Client: The target is an EVE domain-containing protein from Methanobacterium: MVNYWLWVAKEDSMNDNDEVGSCQRWDGCDPDTEIGDYVLIYRISPHRDIKYLGEITKDCFLNTSKLPNEEYYCEFKILSNFEDELELKDMKDETELVEWYPLKNKFHKRLFSITEDYWKVLEKLIISKNQSSKDVFLN

The starting antibody Fv is: VH: EVKLVESGPELKKPGETVKISCKASGFASRIYFSNWVKQAPGKGLKWMGWIFSVEGETTYADDFKGRFAFSLETSASTAYLQINNLKNEDTATYFCARDVLRIAGEVYWGQGTTLTVSS VL: DIVMTQAPATLSVTPGDRVSLSCRASQSAEGFVYWYQQKSHESPRLLLKYGDEQASGIPSRFSGSGSGSDFTLTINSVEPEDVGMYYCQNAGNAKKTFGGGTKLEIK

Predicted structure:
């Protein structure tokens, strides 16, 4: 079973290593995150868009860096760096996303789970702007 | 029991073209990076670049921009390396290597194809 | 392209020695490095992935450490079958360049 995640990134946190095939570590992923899960990465202001698709490459593990809030590390590889980003405006115009929790709450958390139904809507929107991304999505 | 099987040895003359194949079997994932690696006789490994199974996106190392082309035939599970206008310095063993995302960072290697370019 | 620099170029050791091989990236590899062993006339064999995790079937005497741009492969107790070339590879960036290699040989 593949899980789908949305990660909310600060505007410049990805800039140094964001090419397809790059690997990164994310601190603060869900403990249920597993190898093969997919992630979409939303960038906050000023971008306000979904820019990246990634896949989890290592089982998540506990962040032992001692803050009282225990967080998990995930490792992931970038599969797509969308040339035509899925903008906040595009998501707000989509009637099938009207009740989508992250959008309704203005992406207020760093991490959200995406249901398969909402993932398919996002996939459709992304492919409509980035025809070349069709083969990356596995549903 | 995954494996990569490369095409056999090649003997070529300068100016000719060669196309080396790398056939994969036993892999379940459609999302992978197929790498090509050159090793000249007595030398180290030199990463040439990769082709990504999604849309055939390619990245070449700087030294391999120009005469070198990667391609995929996904229906045959086969990656190709084409080298145009062969030069003596192209004499090497060429390895394919597959980086498969859903297998925890494991990398699988072909047996290598020996290419000899001589006048 | 990222340059991966390995040191030393050659290690001559006695079986049972603990040895360390160095690999340095010219810019950050995000802490992700692969290590390979290559014996004469063979394909490379993956030893360590992502800097510190043993690949399938690799003996525990091989371990890795490091972060950012500096990485170390340690062989805790060298065995005669460990003779060969050792390469690091950038796994953290899109361009997956190799180091120049370290030759391990028995005295």
């Amino acid at each position: 079973m593949v899980n789908y995640w949305l990660w909310v990134a600060k505007e410049d946190s990805m800039n140094d290593n964001d090419e397809v095939g790059s690997c990164q570590r994310w601190d603060g992923c869900d403990p249920d995150t597993e190898i093969g899960d997919y992630v979409l990465i939303y960038r906050i202001s000023p971008h306000r868009d979904i820019k990246y698709l990634g896949e989890i490459t290592k089982d998540c593990f506990l962040n032992t860096s001692k803050l009282p809030n225990e967080e998990y590390y995930c490792e992931f590889k970038i599969l797509s760096n969308f040339e035509d980003e899925l903008e906040l405006k595009d998501m707000k115009d989509e009637t099938e996303l009207v009740e989508w929790y992250p959008l309704k709450n203005k992406f207020h958390k760093r991490l959200f789970s995406i249901t398969e139904d909402y993932w398919k809507v996002l996939e459709k929107l992304i492919i409509s702007k980035n025809q070349s991304s069709k083969d990356v999505f596995l549903n | 029991e995954v494996k990569l099987v490369e095409s056999g040895p090649e003997l070529k003359k300068p100016g000719e073209t060669v196309k080396i194949s790398c056939k994969a079997s036993g892999f379940a994932s459609r999302i992978y990076f197929s790498n090509w690696v050159k090793q000249a006789p007595g030398k180290g490994l030199k990463w040439m670049g990769w082709i990504f199974s999604v849309e055939g996106e390619t990245t070449y190392a700087d030294d391999f921009k120009g005469r070198f082309a990667f391609s995929l035939e996904t229906s045959a599970s086969t990656a190709y390396l084409q080298i145009n206008n062969l030069k003596n310095e192209d004499t090497a063993t060429y390895f394919c290597a597959r980086d498969v995302l859903r297998i925890a960072g494991e990398v699988y290697w072909g047996q290598g194809t020996t290419l000899t370019v001589s006048s | 392209d990222i340059v991966m620099t390995q040191a030393p170029a050659t290690l001559s050791v006695t079986p049972g020695d603990r040895v360390s091989l160095s690999c340095r990236a010219s810019q950050s590899a995000e802490g992700f490095v692969y290590w390979y062993q290559q014996k004469s006339h063979e394909s490379p064999r993956l030893l360590l992935k992502y800097g510190d995790e043993q690949a399938s079937g690799i003996p525990s005497r091989f371990s890795g450490s490091g972060s950012g741009s500096d990485f170390t492969l340690t062989i805790n107790s060298v065995e005669p079958e460990d003779v060969g070339m050792y390469y690091c590879q950038n796994a953290g960036n899109a361009k997956k360049t190799f180091g120049g290699g370290t030759k391990l040989e028995i005295k």

Where does it sit?

Consultant: Across target strands bearing Cys23, Glu55, Glu75, Lys77 and Leu79, a loop with Asn17 and Val20, and a helix with Ser132 and Val136. Numbering is sequential along each chain, and antibody residues are marked heavy or light. All structures and binding effects here are predictions, not experimental findings.

Client: What does the first round, heavy I31L/D99A with light E53Q, do?

Consultant: Predicted affinity falls. Heavy Leu31 rests against target Val136, but heavy Ala99 cannot keep the salt bridge to target Lys77. Light Gln53 trades a salt bridge with target Lys58 for a hydrogen bond to the target Thr57 backbone. Losing those charge pairs probably outweighs the gains, so the starting design remains the current lead.

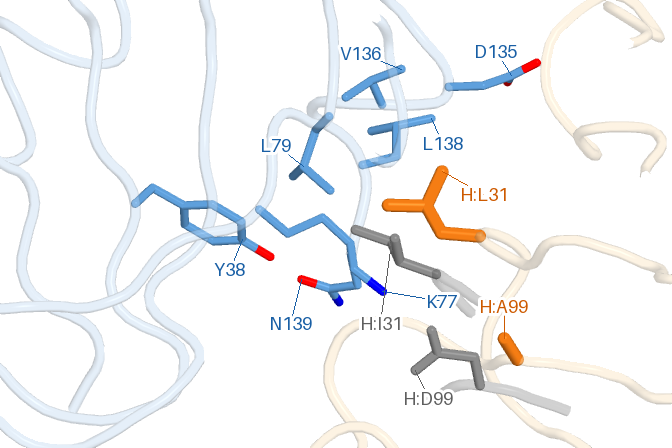
Heavy I31L/D99A near target Lys77, Leu79 and Val136, with old side chains gray, new ones orange and target residues blue. The close-ups each come from a single predicted structure, whose polar contacts are dashed; the text follows the consensus of the predictions, so the two can differ.

Client: And heavy R102Y alone?

Consultant: It is predicted to be neutral and is not adopted. In CDR-H3, heavy Arg102 forms a salt bridge with target Glu55 and a hydrogen bond to target Tyr38. Tyrosine replaces these with a bond from its own backbone to Glu55, suggesting that the positive charge is dispensable.

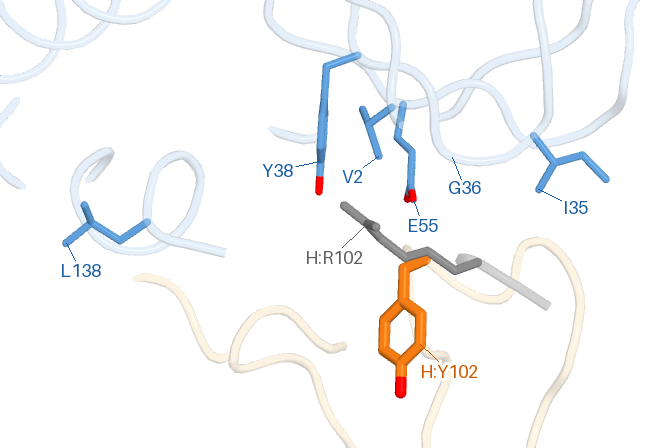
Heavy R102Y beside target Tyr38 and Glu55.

Client: What about heavy E57D with light E30Y/N93Y?

Consultant: The calculation disfavors it. In the current lead, heavy Glu57 touches target Val20, while light Glu30 and Asn93 meet target Asn17, the latter through a hydrogen bond. The variant has no reliable placement, so contacts cannot explain the decline.

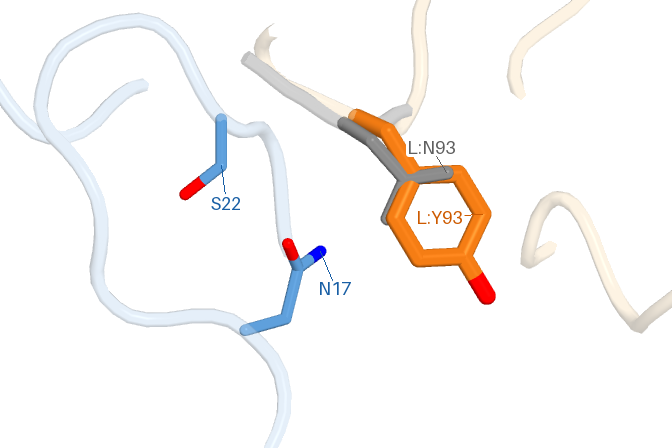
Light N93Y with target Asn17 and Ser22.

Client: Next is heavy I103P with light G92Y/N93S.

Consultant: Predicted affinity rises, making this the current lead. In CDR-L3, light Tyr92 keeps glycine's backbone bonds to target Asn17 and Cys23 and adds a ring against Asn17, plausibly offsetting the hydrogen bond that light Ser93 gives up. Heavy Pro103, like the isoleucine, has no lasting contact, though its neighbor heavy Ala104 now reaches target Thr57. No single mutation can take the credit.

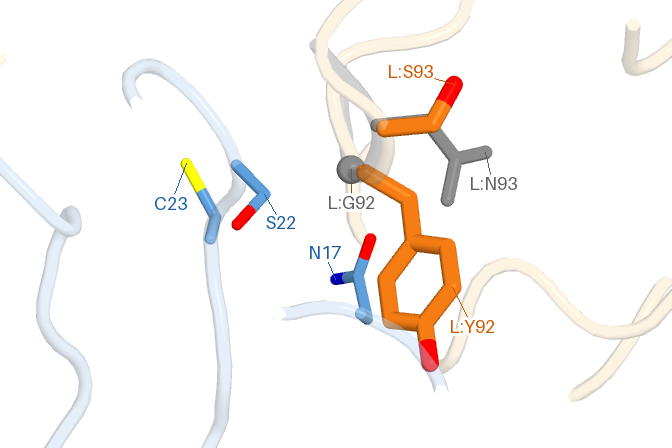
Light G92Y/N93S beside target Asn17, Ser22 and Cys23.

Client: How does heavy F52Y fare?

Consultant: It is predicted to stabilize the complex and is carried forward. In CDR-H2, phenylalanine lies against target Val20 and Leu79. Tyrosine keeps the Val20 contact and hydrogen-bonds to the Leu79 backbone. The added hydroxyl is the only change, so it likely pays by finding a polar partner beside a hydrophobic patch.

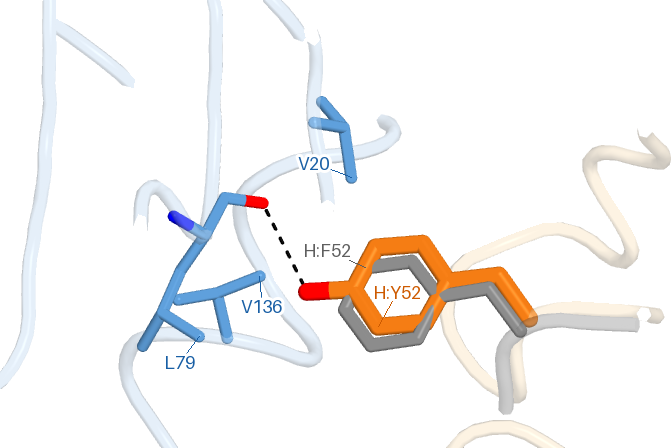
Heavy F52Y among target Val20, Leu79 and Val136.

Client: Then heavy I31A/F33Q/Y52W with light K96N?

Consultant: Predicted affinity falls sharply, and no dependable pose emerges. In the current lead, heavy Ile31, Phe33 and Tyr52 together cover target Val20, Leu79 and Val136, and light Lys96 bonds to the target Gly21 backbone. Stripping nonpolar surface and removing the tyrosine hydroxyl may be too much at once.

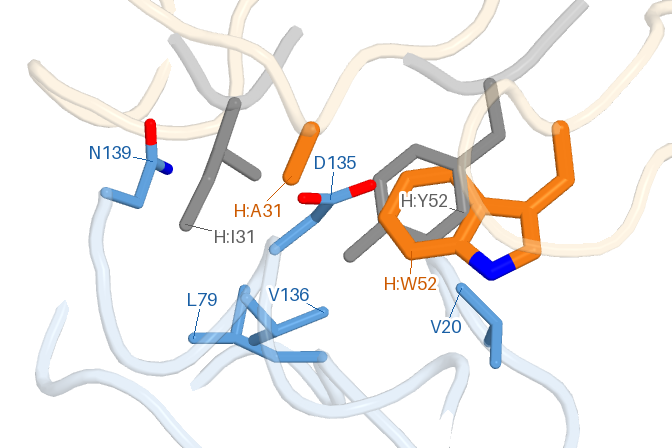
Heavy I31A/Y52W near target Val20, Leu79 and Val136.

Client: Consider heavy I31V/L101V/R102G with light E30Y.

Consultant: This is superior by the score and becomes the current lead. Heavy Gly102 exchanges arginine's salt bridge for a backbone bond to target Glu55, and heavy Pro103 settles against target Gly36. Heavy Val101 keeps target Leu79 but releases Glu55, heavy Val31 only grazes the helix, and light Tyr30 brushes target Arg25, much as glutamate did. A slimmer CDR-H3 may seat better, though the contacts do not clearly explain the gain.

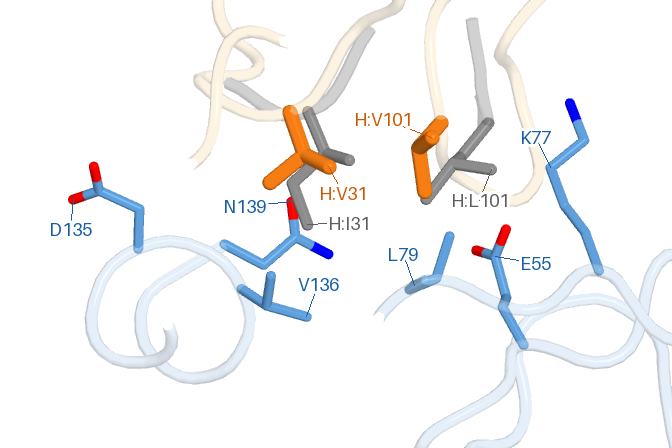
Heavy I31V/L101V near target Glu55, Leu79 and Val136.

Client: What happens with heavy V100E and light G31S/K96Y?

Consultant: The set is predicted to be deleterious. Light Ser31 gains hydrogen bonds to target Arg25 and Glu75, which glycine lacked. Light Tyr96 preserves lysine's bond to the target Gly21 backbone and also leans on that residue. Heavy position 100 has no stable target contact before or after, so the contacts leave the loss unexplained, although its new charge might unsettle CDR-H3.

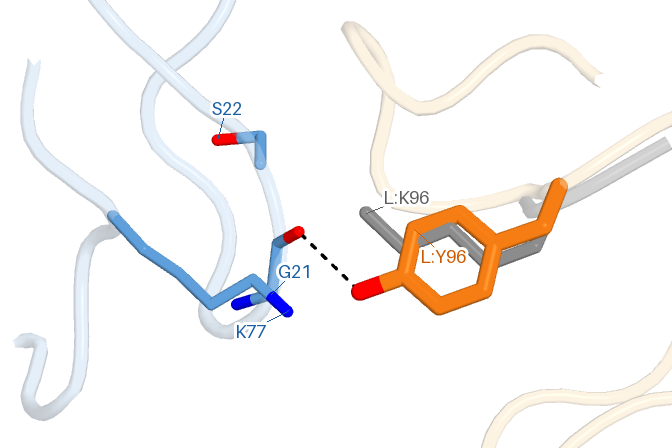
Light K96Y with target Gly21, Ser22 and Lys77.

Client: And light E53Q/Q54L/K96Y?

Consultant: It is inferior by the score. Light Tyr96 again bonds to and rests on target Gly21. In CDR-L2, light Gln53 turns a glancing contact into a bond with the target Thr57 backbone, while light position 54 stays out of steady contact. Nothing obvious is lost, though removing an acid near target Lys58 could matter.

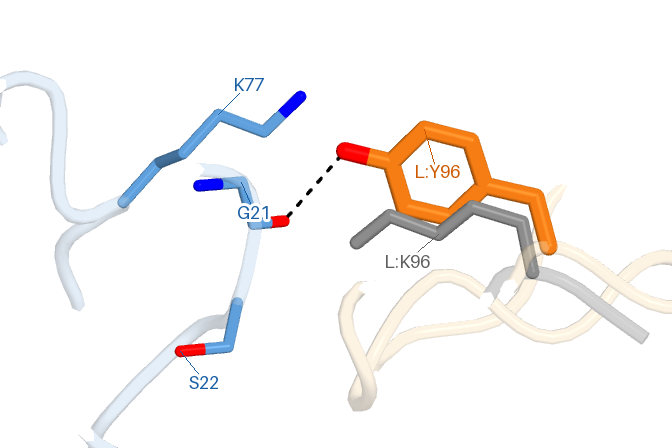
Light K96Y beside target Gly21, Ser22 and Lys77.

Client: How about heavy E55G with light A91V/K96Y?

Consultant: The calculation strongly disfavors it. Heavy Glu55 touches and hydrogen-bonds to target Ser132, and glycine abandons that hold on the helix. Light Val91 skims target Gly21 and Cys23 as alanine did, and light Tyr96 behaves as before, but light Ala94 loses target Glu19. The missing helix contact is a plausible cause, though it is not isolated.

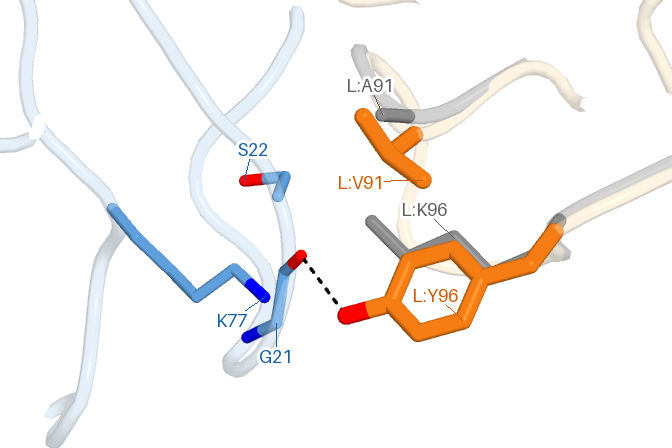
Light A91V/K96Y near target Gly21, Ser22 and Lys77.

Client: Take heavy G102W with light F32L/Y50K.

Consultant: These are predicted to destabilize the complex substantially. Heavy Trp102 loses the backbone bond to target Glu55, and heavy Pro103 leaves target Gly36. Light Leu32 keeps phenylalanine's partners, target Cys23, Gln24 and Glu75. Light Lys50 reaches target Thr57 and Glu75 but forfeits tyrosine's bonds to target Lys58 and Lys77, and its positive charge may sit poorly near those lysines.

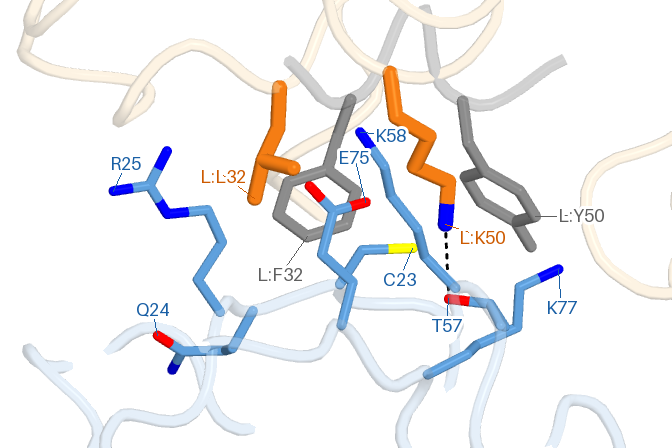
Light F32L/Y50K amid target Cys23, Thr57, Lys58, Glu75 and Lys77.

Client: What of heavy E57L with light G31S/K96Y?

Consultant: The calculation favors it, and it becomes the current lead. Heavy Leu57 sits against target Val20, which glutamate hardly reached, a sensible nonpolar match. Light Ser31 bonds to target Glu75, and light Tyr96 engages target Gly21. The same light mutations lost ground alongside heavy V100E, so the difference lies in gaining heavy Leu57, avoiding heavy Glu100, or both.

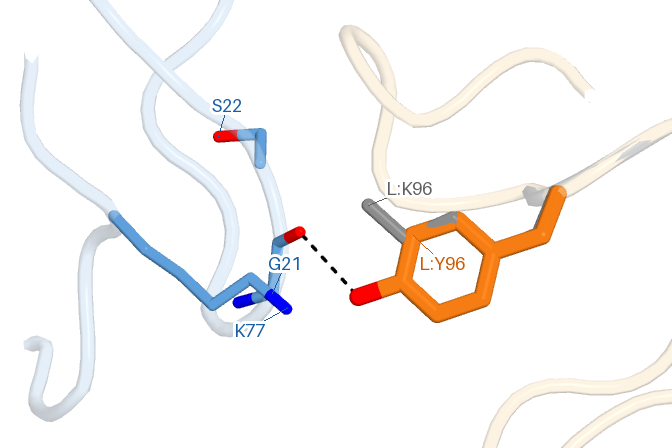
Light K96Y shown with target Gly21, Ser22 and Lys77.

Client: Now heavy R30Y/G102P with light Y92S?

Consultant: Predicted affinity drops steeply. Heavy Tyr30 touches target Leu138 but surrenders arginine's salt bridge to target Asp135 and backbone bond to target Asn139. Heavy Pro102, lacking an amide hydrogen, loses the bond to target Glu55. Light Ser92 retains the backbone bond to target Cys23 but loses the ring's packing and its hold on target Asn17. Any of these could contribute.

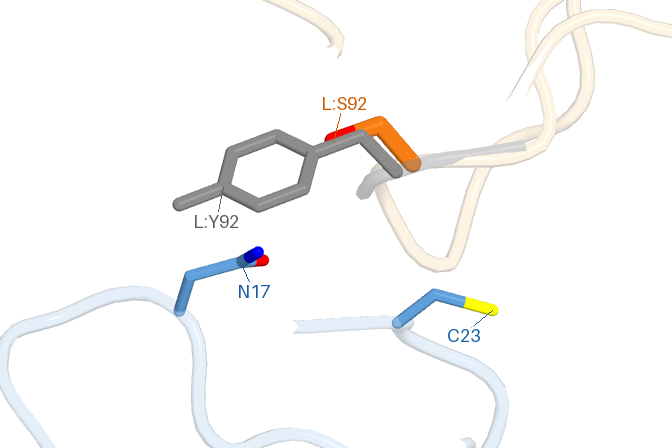
Light Y92S beside target Asn17 and Cys23.

Client: And heavy D99E with light Y30W/Y50D/A94Q?

Consultant: That is far inferior by the score, with no trustworthy pose. The mutations put several of the current lead's contacts at risk: heavy Asp99 with target Lys77, light Tyr30 with target Arg25, light Tyr50 with target Thr57 and Lys58, and light Ala94 with target Glu19. Which matters most is unclear.

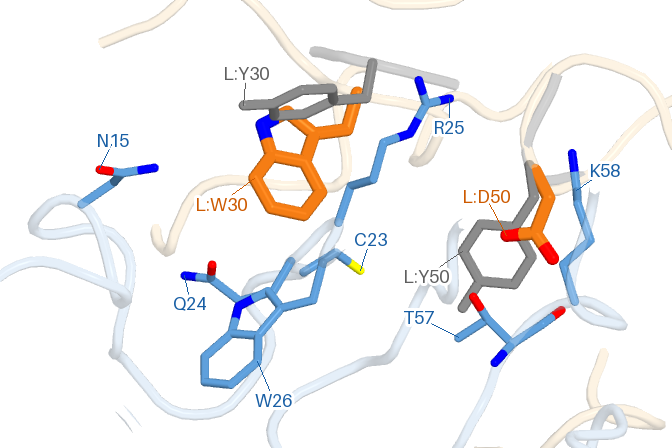
Light Y30W/Y50D, laid onto the earlier design's pose, near target Arg25, Thr57 and Lys58.

Client: What about heavy R30T/D99R with light E53Q/Y96R?

Consultant: They are predicted to be strongly deleterious, and the placement is again uncertain. Heavy Arg30 and Asp99 supply salt bridges in the current lead, while light Glu53 touches target Lys58 and light Tyr96 holds target Gly21. Arginines at heavy 99 and light 96 would bring positive charge near target Lys77, so repulsion is a reasonable guess.

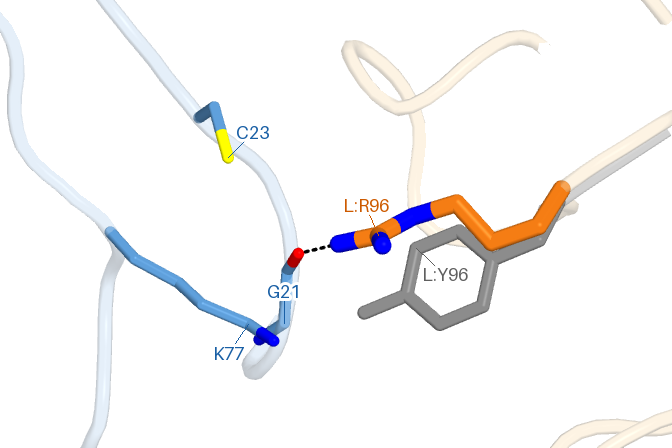
Light Y96R with target Gly21, Cys23 and Lys77.

Client: Which design comes out best overall?

Consultant: The one carrying heavy I31V/F52Y/E57L/L101V/R102G/I103P and light E30Y/G31S/G92Y/N93S/K96Y. It is far superior to the start by the score, and its interface is predicted with confidence.

Its sequence is: VH: EVKLVESGPELKKPGETVKISCKASGFASRVYFSNWVKQAPGKGLKWMGWIYSVEGLTTYADDFKGRFAFSLETSASTAYLQINNLKNEDTATYFCARDVVGPAGEVYWGQGTTLTVSS VL: DIVMTQAPATLSVTPGDRVSLSCRASQSAYSFVYWYQQKSHESPRLLLKYGDEQASGIPSRFSGSGSGSDFTLTINSVEPEDVGMYYCQNAYSAKYTFGGGTKLEIK

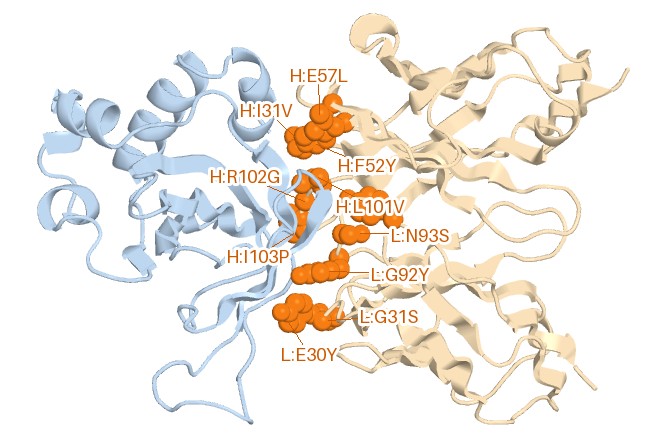
The whole final complex, with the target pale blue, the binder pale orange and side chains that differ from the start as orange spheres.

Client: So what does this target want from a binder?

Consultant: The predictions favor nonpolar cover for target Val20 and Leu79, from heavy Phe33, Trp50, Tyr52, Leu57 and Val101. The hydroxyl of heavy Tyr52 is the one gain shown in isolation. They also favor an acid at heavy 99 for target Lys77, specifically aspartate, with heavy Arg30 and Glu55 holding the helix. Heavy 102 needs no charge, and a backbone bond to target Glu55 appears to suffice.

On the light chain, the favored design places tyrosines at 50, 92 and 96, combining packing with hydrogen bonds around target Lys58, Cys23 and Gly21 respectively, while light Ser31 meets target Glu75.

The calculations argue against new positive charge near target Lys77, tryptophan or proline at heavy 102, and stripping the nonpolar patch or helix contacts. Those warnings come from combined mutations, so each remains an inference.